The binder covers a patch of its target made of a helical stretch, strand residues and nearby loops, where charged side chains lie among aromatic and other nonpolar ones. The target is the UPF0225 protein NCTC10485_02928 from Actinomycetes, and the design is a 65-residue minibinder.

Target sequence: MRSTDPCPCGNDSVFGHCCLPLHVGEHQAAGAEELMRARYSAYATGNPDYVWASWHPRTRPAQLDIDQGPQWLGLRIVDTVAGRPGDDQGEVEFIARHDEGVLHERSRFSVRAGRWFYVDGDLLP

Starting binder sequence: QPPLSKKELYYMNKYKELKKISKELAKEIASEFLKEFNPEDYFEEEYPDDFENFILFAAEVKRKQ

All structures and binding effects here are predictions, and none has been measured. Each trial makes a mutation in the reference, meaning the best design so far, and is compared with it.

Trial 1. Is the L56V variant a stronger binder than the reference?

Result: No, it is predicted to be far weaker. Leu56, in binder helix 4, rests against target Phe117, and with valine the binder cannot be placed reliably. The shorter, beta-branched side chain may fall short of the ring, and it also suits a helix less well.

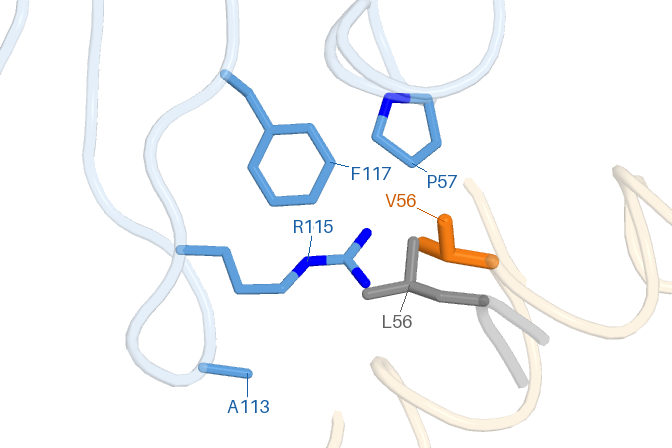
L56V near target Pro57, Ala113, Arg115 and Phe117, with the old side chain gray, the new one orange and target residues blue. Only one of the repeated predictions is pictured each time, with dashes for its possible hydrogen bonds; only those that persist from model to model count as bonds in the text.

Trial 2. Does E60Y leave binding intact?

Result: Yes, predicted binding is essentially untouched. Glu60 in binder helix 4 only grazes target Trp52, Ala53 and Arg115. Tyrosine settles against that tryptophan, but the added contact brings no clear benefit, so the reference stays.

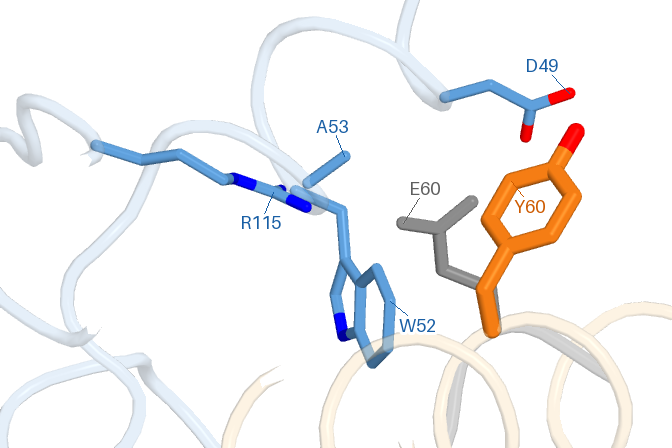
E60Y beside target Asp49, Trp52, Ala53 and Arg115.

Trial 3. Is the L56F variant worth pursuing for binding?

Result: Yes, it is predicted to bind better. Where the binder's leucine meets target Phe117, phenylalanine also reaches target Pro57, Arg112 and Arg115. Its broad ring probably fills this site more fully. Elsewhere, binder Asn53 gains a hydrogen bond to the backbone of target Ala113, and binder Lys64 comes against target Asp49. L56F is carried forward.

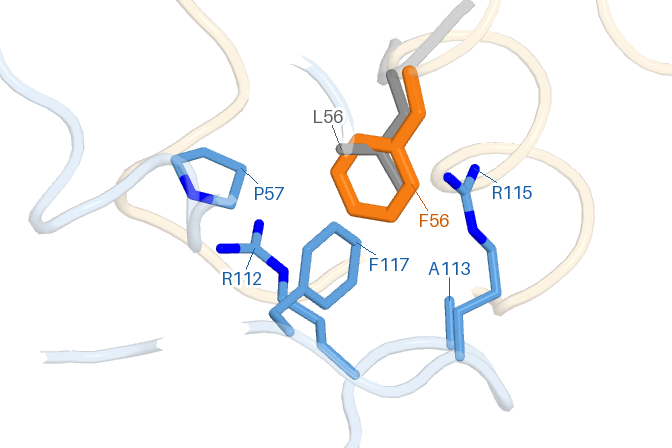
L56F among target Pro57, Arg112, Ala113, Arg115 and Phe117.

Trial 4. In which direction does affinity for the target move with E44D?

Result: Nowhere; computed affinity stays about level. Binder loop residue Glu44 makes a backbone hydrogen bond to target Arg58, which aspartate merely brushes. That bond appears dispensable, and the reference keeps glutamate.

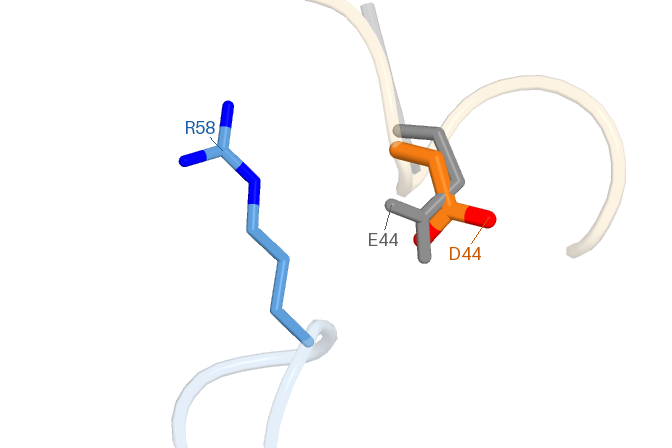
E44D next to target Arg58.

Trial 5. Does F43D damage binding to the target?

Result: It does; predicted binding suffers greatly. Phe43 in binder helix 3 lies against target Pro57 and makes backbone hydrogen bonds to target Arg58 and Arg112. With aspartate, no dependable bound arrangement emerges. Aromatic rings pair well with proline, and a small charged group probably cannot replace that contact, even with arginines nearby.

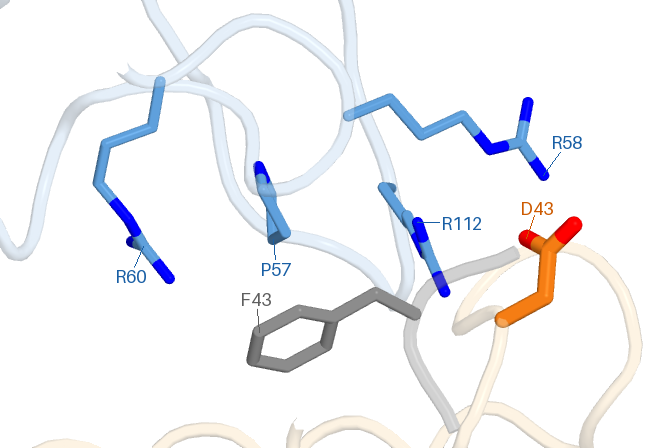
F43D, laid onto the earlier design's pose, with target Pro57, Arg58, Arg60 and Arg112.

Trial 6. What would you expect from applying N53Y to the binder?

Result: Expect weaker binding. At this helix 4 position, tyrosine keeps asparagine's hydrogen bond to the backbone of target Ala113 and adds close contact with that residue, as does binder Glu52. However, binder Glu60 and Lys64 lose their packing against target Ala53 and Asp49, respectively. The bulky ring may shift the helix at the expense of its far end.

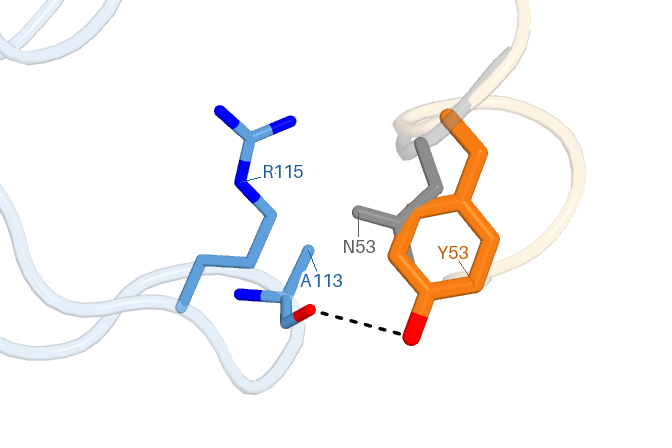
N53Y near target Ala113 and Arg115.

Trial 7. Is the F56M variant a stronger binder than the reference?

Result: No, it is modelled as weaker. Methionine still meets target Arg112 and Phe117 but gives up target Pro57 and Arg115, suggesting that a flexible chain covers this site less well than a ring. Binder Asn53, Glu60 and Lys64 also lose contacts. A new salt bridge from binder Glu40 to target Arg60 and contact between binder Glu52 and target Ala113 do not make up the difference.

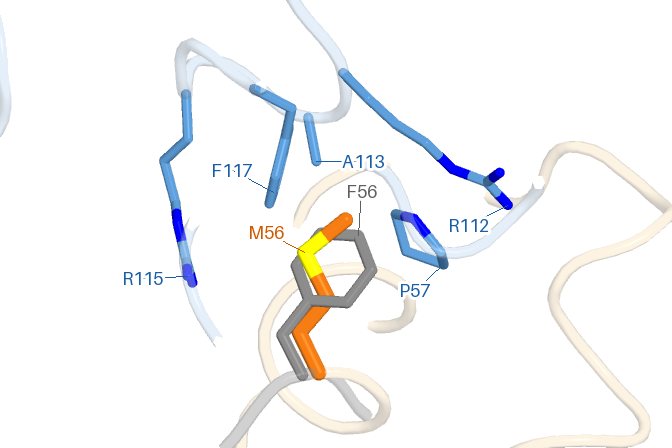
F56M among target Pro57, Arg112, Ala113, Arg115 and Phe117.

Trial 8. Does A59R leave binding intact?

Result: No, it severely impairs predicted binding. Ala59 in binder helix 4 sits against target Trp52, and the arginine variant has no trustworthy placement. A space that suits a methyl group probably cannot take a long, charged side chain.

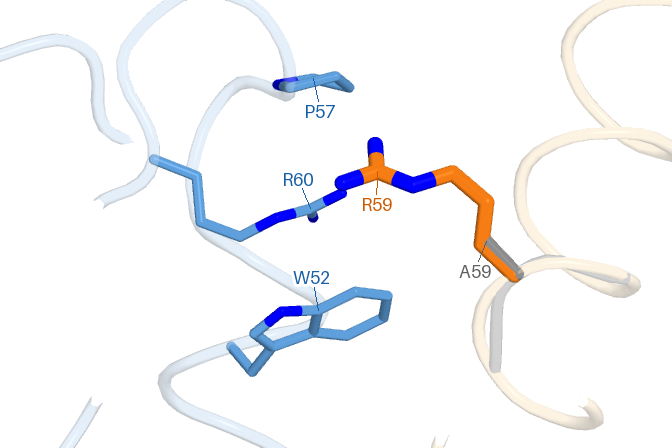
A59R, laid onto the earlier design's pose, with target Trp52, Pro57 and Arg60.

Trial 9. Is the R63K variant worth pursuing for binding?

Result: No, it is predicted to bind far worse. Arg63 in binder helix 4 forms a salt bridge with target Asp49 and leans on target Trp52. Lysine preserves the charge, yet the binder's position becomes uncertain. Arginine's flat guanidinium group may serve the carboxylate and the ring together in a way that an amine cannot.

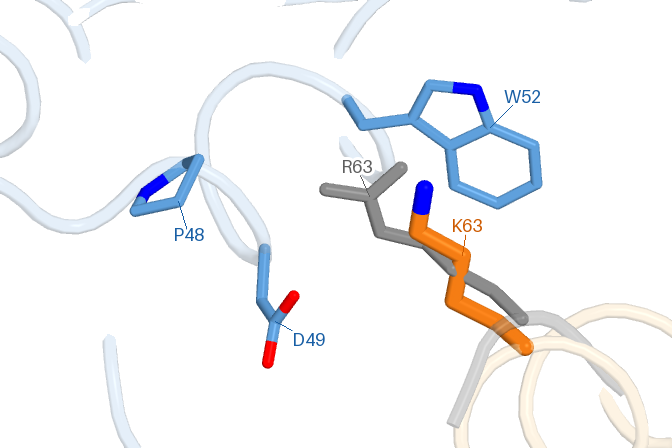
R63K beside target Pro48, Asp49 and Trp52.

Trial 10. Which way does affinity move with E45D?

Result: Downward, in the prediction. Binder loop residue Glu45 makes a backbone hydrogen bond to target Arg112, whereas aspartate only skims target Arg58 and Arg112. Binder Lys64 also loses its packing against target Asp49. Since the charge is unchanged, an altered loop shape is a plausible cause.

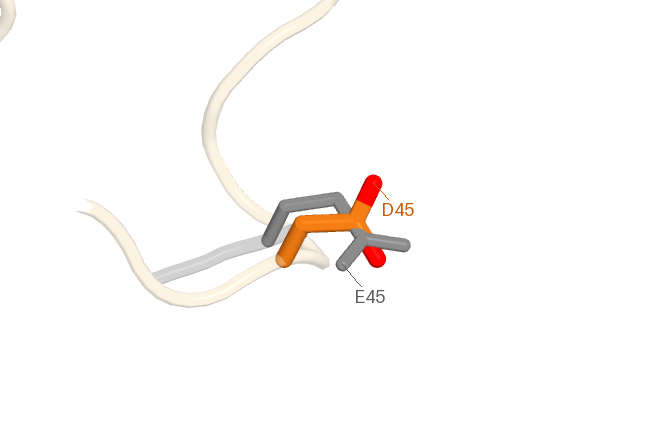
E45D, with no target residue close enough to be drawn.

Trial 11. Does E52D damage binding to the target?

Result: It doesn't; predicted binding improves greatly. Glu52 in binder helix 4 lies along target Arg112 and forms a salt bridge with it, and aspartate keeps just the bridge. Binder Tyr42 gains a backbone hydrogen bond to that arginine, binder Glu46 closes against it, and binder Glu44 settles against target Arg58.

The shorter acid may let the neighboring binder loop fit more closely, outweighing the packing lost between binder Glu60 and target Ala53 and between binder Lys64 and target Asp49. E52D joins L56F in the reference.

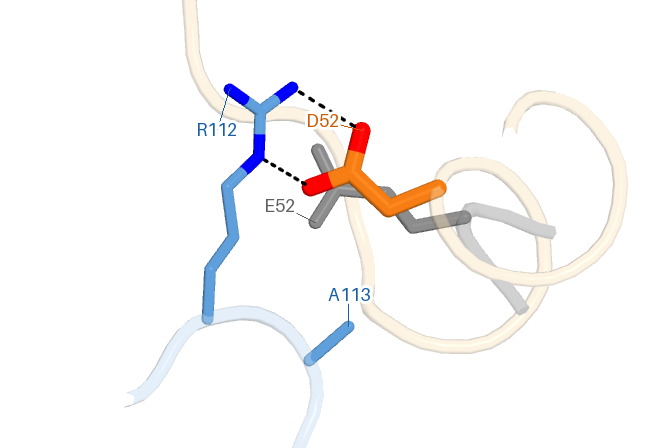
E52D near target Arg112 and Ala113.

Trial 12. What would you expect if the binder carried E44N?

Result: Expect roughly unchanged binding. Binder Glu44 now engages target Arg58 through a backbone hydrogen bond, close packing and a salt bridge, while asparagine hardly reaches it. The contacts do not explain why so little changes, though the outcome agrees with E44D. The mutation is not kept.

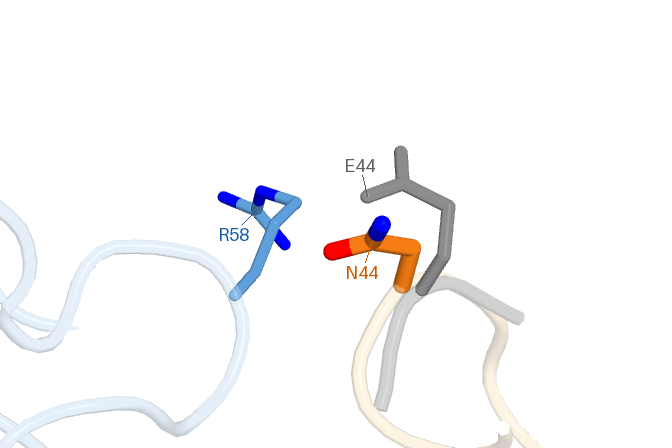
E44N next to target Arg58.

Trial 13. Is the K64G variant a stronger binder than the reference?

Result: No, the two are predicted to be about equivalent. Lys64, near the end of binder helix 4, forms a salt bridge with target Asp49, and glycine makes no consistent contact. The bridge may be redundant because binder Arg63 pairs with the same aspartate. The reference keeps lysine.

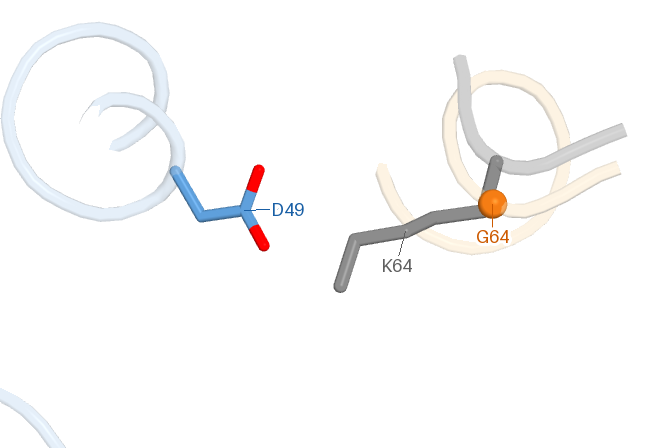
K64G next to target Asp49.

Trial 14. Does N53L leave binding intact?

Result: Yes, and it improves predicted binding. Binder Asn53 hydrogen-bonds to the backbone of target Ala113, whereas leucine nestles against target Ala113 and Arg115. Binder Phe56 also gains contact with that alanine. A medium-sized nonpolar side chain seems to fit here better than either asparagine or the larger tyrosine. N53L is carried forward.

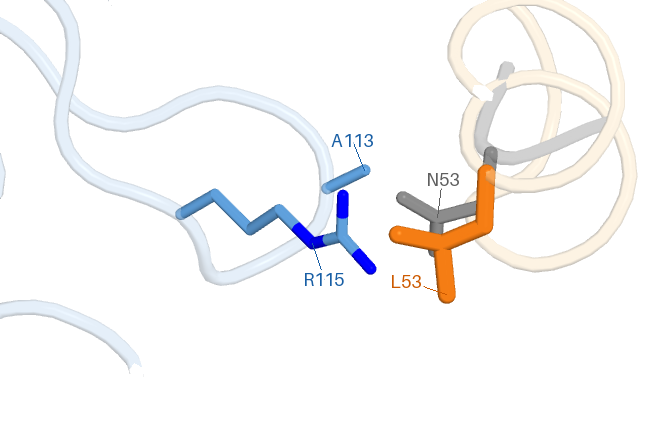
N53L near target Ala113 and Arg115.

Trial 15. Is the E60L variant worth pursuing?

Result: Not for binding, which is computed to be about the same. Binder Glu60 now rests on target Trp52, and leucine does likewise. Making this contact nonpolar appears to add little, so the reference stands.

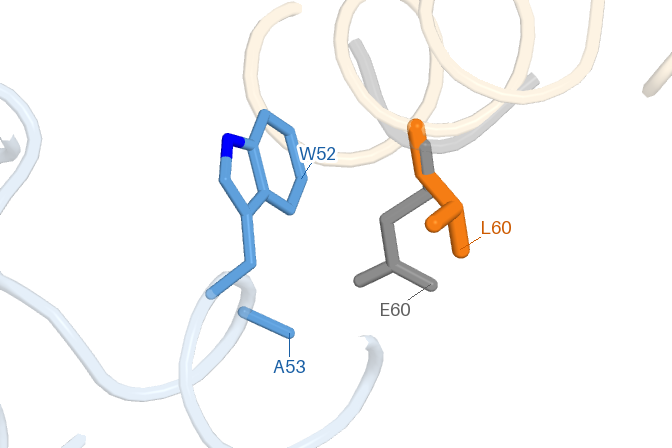
E60L beside target Trp52 and Ala53.

Trial 16. In which direction does affinity move with E60D?

Result: Predicted affinity more or less stays put. Aspartate keeps the contact that binder Glu60 makes with target Trp52. Together with the tyrosine and leucine variants, this suggests a position tolerant of changes in size and charge. Glutamate is retained.

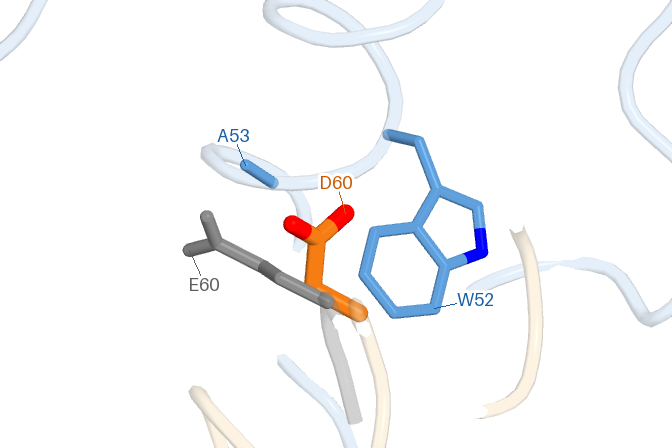
E60D beside target Trp52 and Ala53.

The best design overall carries E52D, N53L and L56F. It is predicted to bind far better than the starting binder, and its interface is modelled with confidence.

Final binder sequence: QPPLSKKELYYMNKYKELKKISKELAKEIASEFLKEFNPEDYFEEEYPDDFDLFIFFAAEVKRKQ

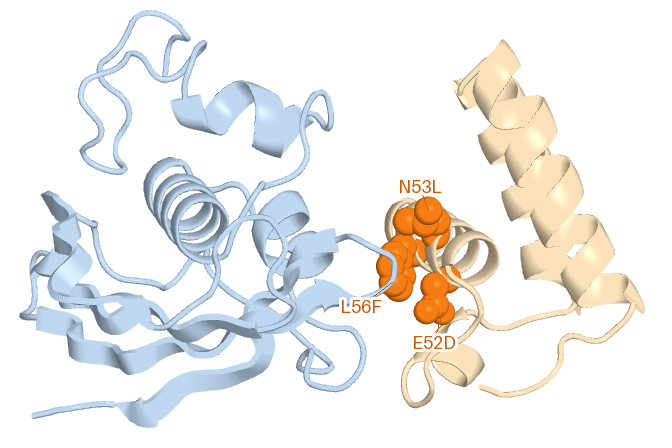
The whole final complex, with the target pale blue, the binder pale orange and the side chains changed by E52D, N53L and L56F as orange spheres.

Against this target, the predictions favor a binder whose helix 4 carries much of the interface. They favor a short acid at binder position 52 to pair with target Arg112, leucine at 53 against target Ala113 and Arg115, and phenylalanine at 56 to span target Pro57, Arg112 and Phe117. Farther along the helix, they favor a small alanine at 59 against target Trp52 and arginine at 63 to engage both that ring and target Asp49. Outside this helix, they favor keeping binder Phe43 on target Pro57 and binder Glu45 in the loop beside target Arg112.

The predictions argue against valine or methionine at binder position 56, tyrosine at 53, arginine at 59 and aspartate at 43. Preserving charge is no guarantee of preserving predicted binding, since R63K and E45D weaken it while E52D strengthens it greatly. Binder positions 44, 60 and 64 tolerate the substitutions tried, but none of those offers a clear predicted gain.